The target was a DUF3572 family protein from Phaeovulum, possibly just one domain of it.

Target sequence: MRIGQDTAEDLAASATIWLAGDPEIAGGFLSATGLAPEDLAQVAGDRGFLLAVLDYLLQRDDWVLAFARDQGIDPALPMLARQVLAGRAGMNWT

Starting antibody Fv, numbered sequentially along each chain: VH: EVQLVESGGGLVQPGGSLRLSCAASGFTISGSSMHWVRQAPGKGLEWVASIFLPWGVPSYADSVKGRFTISADTSKNTAYLQMNSLRAEDTAVYYCARENHSGYRYKYTNGLDYWGQGTLVTVSS VL: DIQMTQSPSSLSASVGDRVTITCRASQSIKNRLAWYQQKPGSAPSLLIYSASTLQSGVPSRFSGSRSGTDFTLTISSLQPEDFATYYCQQSTLLGPWTFGQGTKVEIK

Here is the predicted structure of the unmutated complex.
């Protein structure tokens, strides 16, 4: 099963909005990544930023489940999107 | 019902300052991005500024960087555009707009789904 | 530095005509493209987002499509209320945004 690069980026962008909607989750993300608020406009949307968002979301199963419920998606999709953004979409399976 | 109401437009001399307000109702701006878009008389739309309110991150068009400041007071559900060092070419109707952050089945998108009716800023001697 | 080149700048058409308007991005913007309609004296209104998704309440005669960096707005059968100016616009997650220069659709 595969999702494309565009779908993975859209899911990660949706995850960005989701985690930003809770001040404590958003603050934890900025603390864990070392990003200052003034850096965000320069990096948001970049593959590295979106990957960091998914890595942060995936640390907590309850966050993954809540995000998936809010988006109406399979809870497995955040990990698949993370793998696509990390470059694992190029792995060939038979 | 979502509504956006701009205010604060008027006549101002070059080099002057003006502060626009965008009062929102029917939704809470704190989870949204708010935008200012302007339109000079007889011209097209020009994006001016946005603020992503969950993190308070502003962004600006090159034509206004250093002169304009976007901000918000979430306790008043209101966004602002502080305009300093105004020039004749800043004459326009200024719209505020809400960004549609819809994300269903990983279809993230952003468009401006609600607009105010605009406020006129005239920069003239 | 994304530029949006919209064409034509104006066109004349009759009620019932099929109308197409195009927008080309200077680089890939994926599907992050919206279309707006603006009537004289009014604020713009959102027609389409994500290149092809109709905003709620927009008539089905409007459609959008993407081929690479080329985007098309189609009105399948022009109605009297469709005489307006149309804008494309590219978006990013946190900015900046860019509008095309607009296409005025006038009655023939």

All structures and binding outcomes here were predicted by computation, not measured at the bench.

## Mutant 1

The first replacements were heavy p.His101Tyr and p.Tyr104Lys, both in CDR-H3. His101 had rested against target Ile17, while Tyr104 only grazed target Gln71. The mutant came out ahead of the starting design in the prediction and became the running best.

Heavy Tyr101 stayed on target Ile17, and heavy Lys104 brushed target Asp70. A larger ring may have covered the isoleucine better, though neither replacement was tested alone. The gain came despite losses elsewhere, including the salt bridge from light Arg32 to target Asp10.

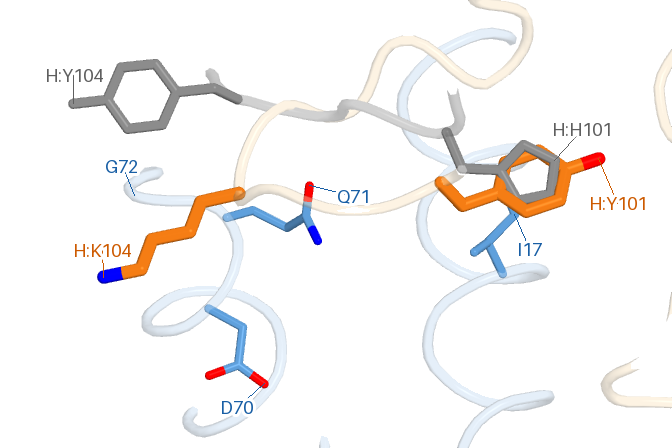
Heavy p.His101Tyr and p.Tyr104Lys, with old side chains in gray, new ones in orange, and target Ile17, Asp70, Gln71 and Gly72 in blue. Each close-up shows one of several predicted models, with close polar atoms joined by dashes; the text goes by what most predictions agree on, which may be fewer bonds.

## Mutant 2

This mutant combined heavy p.Pro58Lys, p.Lys107Gln and p.Tyr108Phe. Pro58 (CDR-H2) had skimmed target Ala41. In CDR-H3, Lys107 had skimmed target Ser14, and Tyr108 had lain against target Asp10 and Ala13. The combination was superior by the score, and all three replacements were kept.

Heavy Lys58 and Gln107 remained peripheral. Heavy Phe108 extended its packing to target Ser14 and Ile17, and its backbone hydrogen-bonded to target Asp10. Shedding the hydroxyl may have let the ring settle closer to the helix, but its contribution was not isolated.

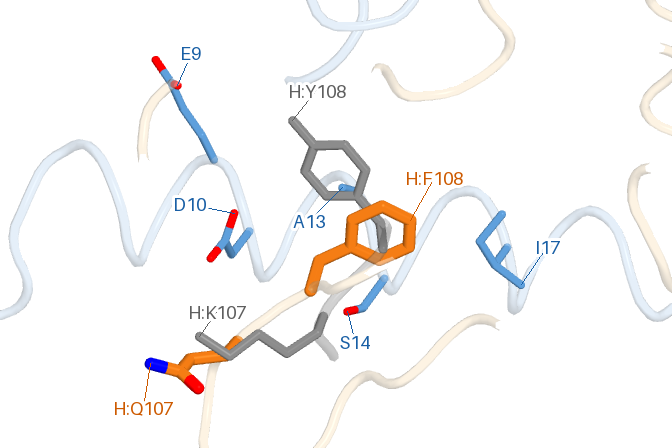
Heavy p.Tyr108Phe and p.Lys107Gln with target Glu9, Asp10, Ala13, Ser14 and Ile17.

## Mutant 3

Heavy p.Phe108Tyr was paired with light p.Leu93Ile in CDR-L3. The phenylalanine had covered target Asp10, Ala13, Ser14 and Ile17, and the leucine target Ala13, Thr16 and Ile17. The pair was predicted to bind more weakly than the running best and was dropped.

Light Ile93 kept the leucine's partners and added target Ala44. Heavy Tyr108 packed only against target Ala13 and lost the backbone hydrogen bond. This suggested a poorer fit for tyrosine, although the isoleucine could also have contributed.

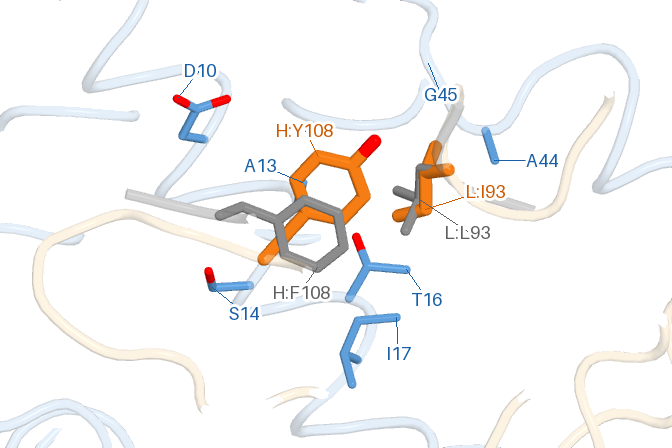
Light p.Leu93Ile and heavy p.Phe108Tyr with target Asp10, Ala13, Ser14, Thr16, Ile17 and Ala44.

## Mutant 4

Light p.Leu93Pro altered the leucine lying across target Ala13, Thr16 and Ile17. The mutant fell far behind in the prediction, so leucine stayed.

No reliable binding arrangement emerged. Proline has less reach than leucine and constrains the backbone, so it probably gave up hydrophobic packing and may have bent CDR-L3.

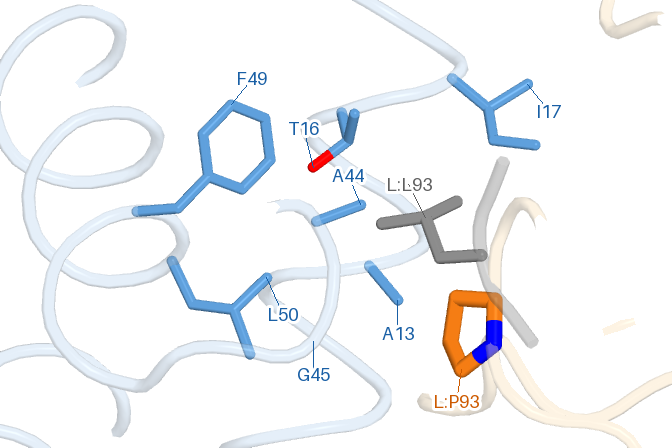
Light p.Leu93Pro with target Ala13, Thr16, Ile17 and Ala44.

## Mutant 5

Heavy p.Pro54Leu came with light p.Arg32Val and p.Leu94Tyr. Heavy Pro54 (CDR-H2) had sat against target Ala20, light Arg32 (CDR-L1) had formed a salt bridge with target Asp10, and light Leu94 (CDR-L3) had touched target Ala44. Predicted binding was much weaker, and the set was discarded.

The complex could not be modelled with confidence. Valine cannot pair with a carboxylate, and the other replacements put more bulk against small alanines. Any of these could have been responsible.

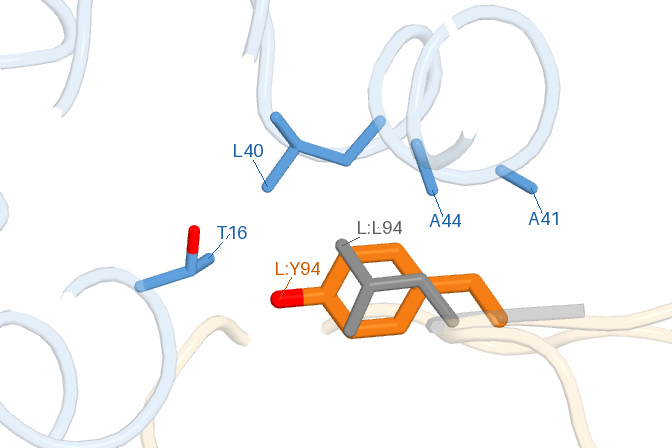
Light p.Leu94Tyr with target Thr16, Leu40, Ala41 and Ala44.

## Mutant 6

Heavy p.Val57Phe changed a CDR-H2 residue nestled against target Pro37, Leu40 and Ala41. By the score it was far inferior, and valine was retained.

The antibody had no dependable placement on the target. Both side chains are hydrophobic, so the likely problem was too little room for a phenyl ring.

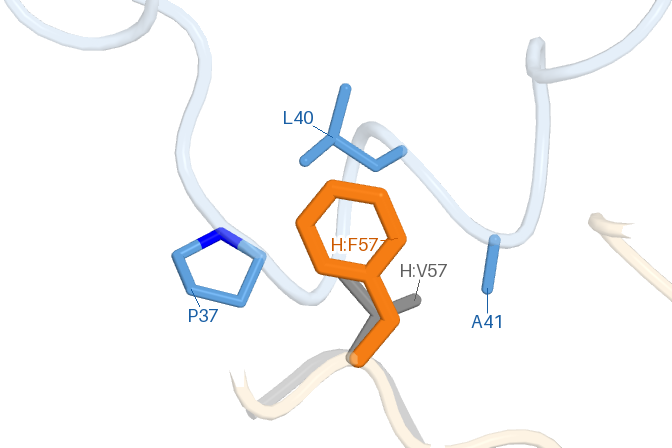
Heavy p.Val57Phe, overlaid on the earlier design's pose, with target Pro37, Leu40 and Ala41.

## Mutant 7

Heavy p.Tyr101Ala replaced the ring resting on target Ile17. This mutant was predicted to bind far more weakly and was not kept.

Its position on the target became uncertain. A methyl group presumably could neither cover the isoleucine nor support the surrounding loop as tyrosine had.

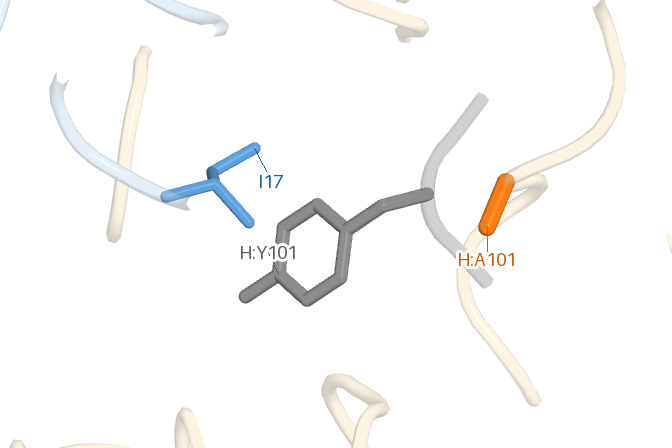
Heavy p.Tyr101Ala with target Ile17.

## Mutant 8

Heavy p.Gly111Arg changed a CDR-H3 residue with no consistent target contact. The mutant was predicted to bind more tightly and became the running best.

Arginine made no lasting contact either, so the contacts did not explain the gain. A less flexible loop or long-range attraction to the acidic target might have helped.

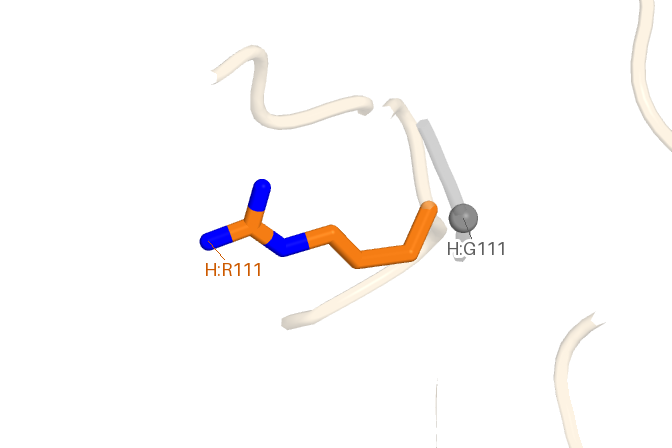
Heavy p.Gly111Arg, with no target residue near enough to draw.

## Mutant 9

Heavy p.Ser32Tyr lay in CDR-H1, where serine had not steadily touched the target. The prediction put this mutant ahead, and it was carried forward.

The tyrosine also stayed off the target. However, heavy Arg105 now packed against target Gly72 and hydrogen-bonded to its backbone, while heavy Tyr106 and Phe108 lost contact with target Thr7 and Ser14, respectively. The new ring may have acted indirectly by repositioning CDR-H3.

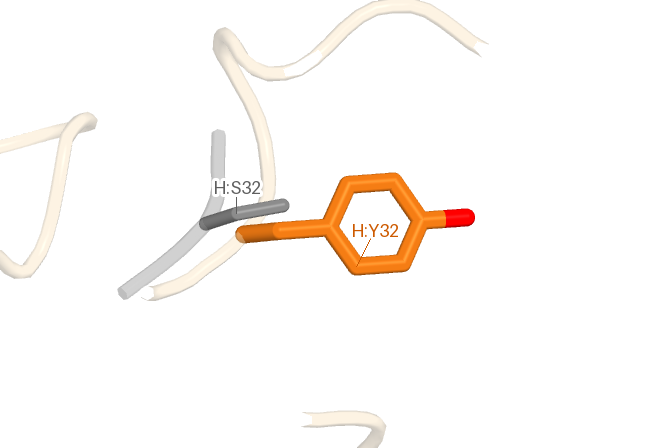
Heavy p.Ser32Tyr, with no target residue within drawing range.

## Mutant 10

Heavy p.Pro54Tyr and p.Trp55Gln changed neighbors in CDR-H2. Pro54 had touched target Ala20, and Trp55 had lain among target Thr16, Ala20, Ala26, Phe29, Leu30 and Leu40. The mutant was far inferior to the running best by the score and was set aside.

No trustworthy complex was obtained. Glutamine is smaller and more polar than tryptophan and probably filled this hydrophobic site poorly. Removing the proline may also have reshaped the loop.

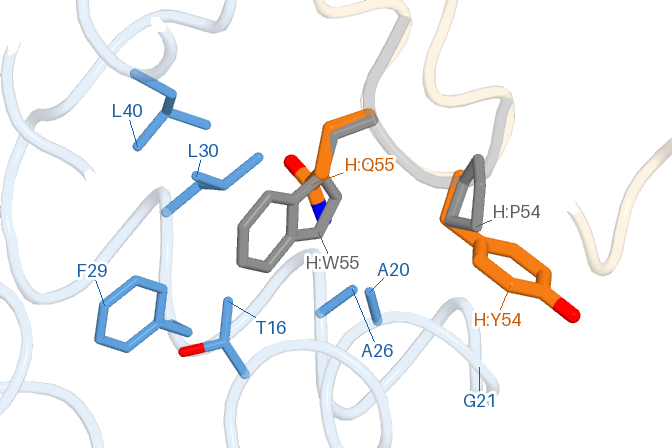
Heavy p.Trp55Gln and p.Pro54Tyr, overlaid on the earlier design's pose, with target Thr16, Ala20, Ala26, Phe29, Leu30 and Leu40.

## Mutant 11

Heavy p.Arg105Tyr was combined with light p.Lys30Arg and p.Leu93Ile. Heavy Arg105 had engaged target Gly72. Light Lys30 (CDR-L1) had touched target Asp6 and formed salt bridges with target Glu9 and Asp10, while light Leu93 had spanned target Ala13, Thr16, Ile17 and Ala44. The trio came out far behind in the prediction and was not adopted.

Heavy Tyr105 still touched target Gly72, but its hydrogen bond was now backbone to backbone with target Gln71. Light Arg30 lost the bridge to target Glu9, and light Ile93 packed only on target Ala13. Chemically similar residues thus made poorer contacts, a plausible but unisolated cause of the decline.

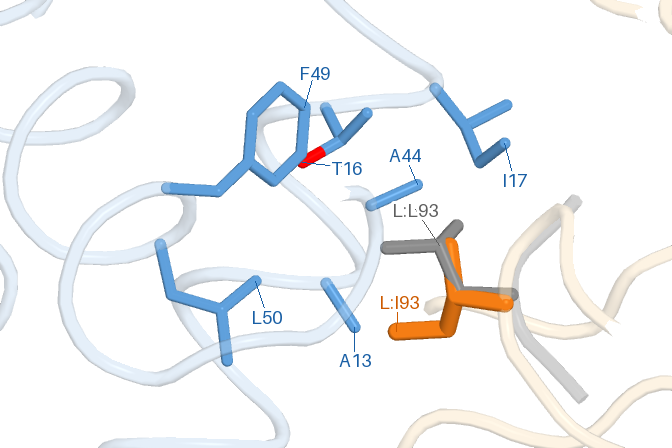
Light p.Leu93Ile with target Ala13, Thr16, Ile17 and Ala44.

## Mutant 12

Heavy p.Pro54Arg, p.Arg105Lys and p.Phe108Glu were made together. Pro54 had contacted target Ala20, Arg105 target Gly72, and Phe108 target Asp10, Ala13 and Ile17. Binding was predicted to be much weaker, leaving the running best unchanged.

The modelled arrangement was unreliable. Heavy Glu108 would have put a negative charge beside target Asp10 while removing a hydrophobic ring, but the other replacements could also have mattered.

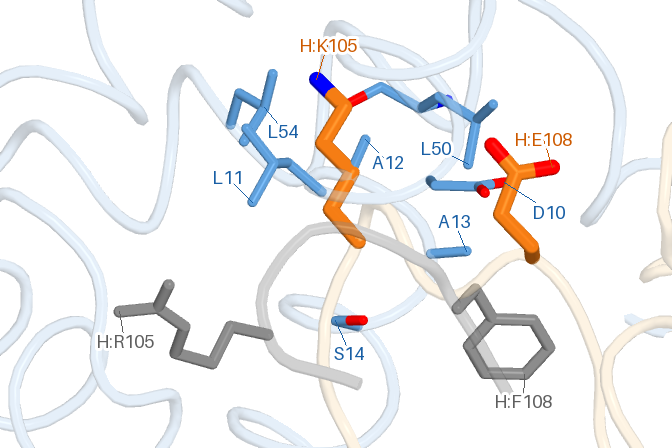
Heavy p.Arg105Lys and p.Phe108Glu, overlaid on the earlier design's pose, with target Asp10, Leu11, Ala13 and Ser14.

## Mutant 13

Heavy p.Tyr101Leu put an aliphatic side chain in place of the ring on target Ile17. It proved inferior by the score, so tyrosine remained.

Heavy Leu101 still reached target Ile17, but other contacts shifted. Heavy Lys104 and Arg105 gained hydrogen bonds to the backbone of target Asp70 and Gln71. Heavy Trp55 left target Leu30, heavy Arg105 stopped packing on target Gly72, and light Lys30 lost its bridge to target Asp10. Leucine apparently supplied some of the bulk that alanine lacked, without matching tyrosine's fit.

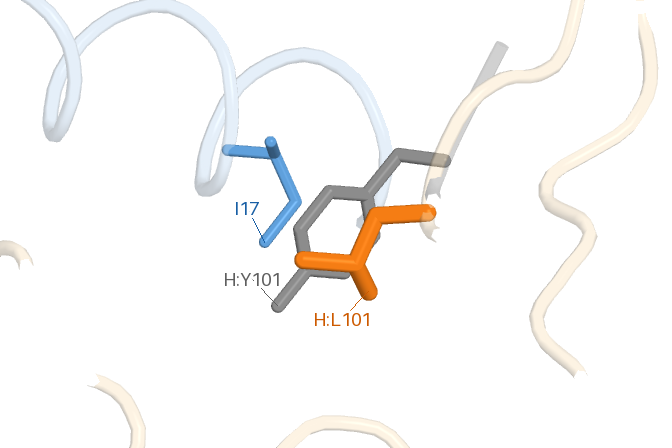
Heavy p.Tyr101Leu with target Ile17.

## Mutant 14

Heavy p.Phe108Ser accompanied light p.Lys30Leu. The phenylalanine had packed on target Asp10, Ala13 and Ile17, and the lysine had met target Asp6, Glu9 and Asp10. The prediction placed this mutant far behind, and neither replacement was kept.

Heavy Ser108 only brushed the helix, and light Leu30 touched target Glu9 but could form no salt bridge. Heavy Trp55 also lost target Leu30, and heavy Arg105 lost target Gly72. Giving up both ring packing and charge pairing probably loosened the wider interface.

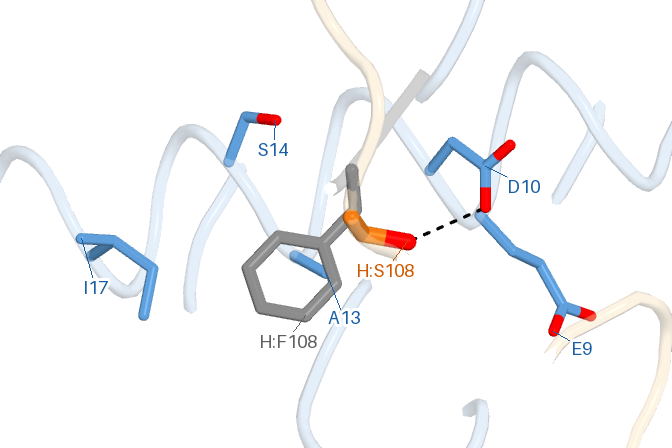
Heavy p.Phe108Ser with target Glu9, Asp10, Ala13, Ser14 and Ile17.

## Mutant 15

Heavy p.Val57Ala and p.Ser102Gly were joined by light p.Arg32Tyr. Heavy Val57 had touched target Pro37, Leu40 and Ala41, heavy Ser102 (CDR-H3) had no regular partner, and light Arg32 had formed a salt bridge with target Asp10. The mutant was predicted to bind more tightly and became the running best.

Heavy Ala57 kept only target Leu40, and heavy Gly102 made no steady contact. Light Tyr32 both packed against and hydrogen-bonded to target Asp10, while heavy Trp55 gained a hydrogen bond to the backbone of target Ala26. The smaller alanine may have let the tryptophan settle better, though no single replacement could be credited.

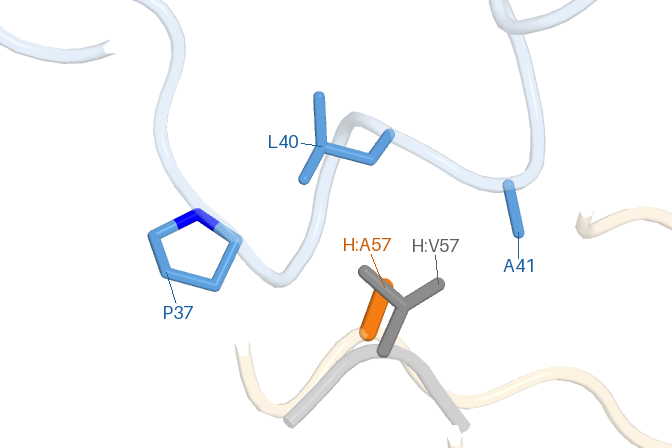
Heavy p.Val57Ala with target Pro37, Leu40 and Ala41.

## The best design and what the predictions favored

Mutant 15 was the best overall, combining the replacements of mutants 1, 2, 8, 9 and 15. It was far superior to the starting design by the score, with a confidently modelled interface.

Final sequence: VH: EVQLVESGGGLVQPGGSLRLSCAASGFTISGYSMHWVRQAPGKGLEWVASIFLPWGAKSYADSVKGRFTISADTSKNTAYLQMNSLRAEDTAVYYCARENYGGKRYQFTNRLDYWGQGTLVTVSS VL: DIQMTQSPSSLSASVGDRVTITCRASQSIKNYLAWYQQKPGSAPSLLIYSASTLQSGVPSRFSGSRSGTDFTLTISSLQPEDFATYYCQQSTLLGPWTFGQGTKVEIK

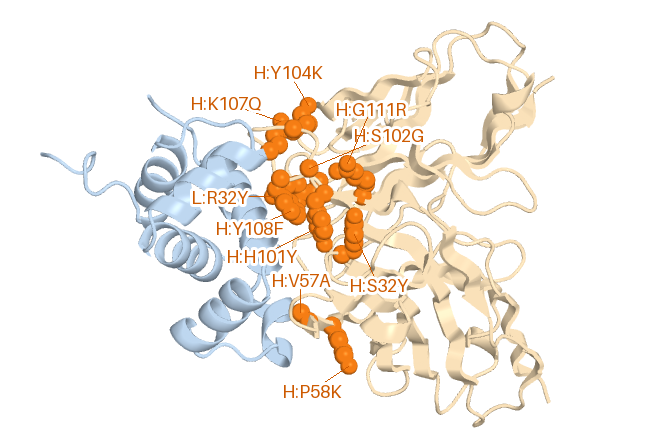
The whole final complex, with the target pale blue, the binder pale orange, and side chains that differ from the start as orange spheres.

The predictions favored hydrophobic cover for the target helix bearing Ala13, Thr16, Ile17 and Ala20, supplied by heavy Phe52, Pro54, Tyr101 and Phe108 and light Leu93. At heavy 101, tyrosine outperformed leucine and especially alanine. Heavy Trp55 occupied the neighboring nonpolar site around target Phe29, Leu30 and Leu40, with a small residue favored at heavy 57.

The acidic patch of target Asp6, Glu9 and Asp10 suited a positive charge at light Lys30 and a hydrogen-bond donor at light 32, which did not need to be charged. At the edge, heavy Arg105 held target Gly72, and heavy Tyr106 covered target Ile73 and Leu77. Heavy Tyr32 and Arg111 each helped without steadily touching the target.

The clearest things to avoid were phenylalanine at heavy 57, proline at light 93 and smaller, non-aromatic residues at heavy 101. The predictions also disfavored replacing heavy Pro54, Trp55, Arg105 or Phe108, or light Lys30 or Leu94, although that evidence came only from combined replacements.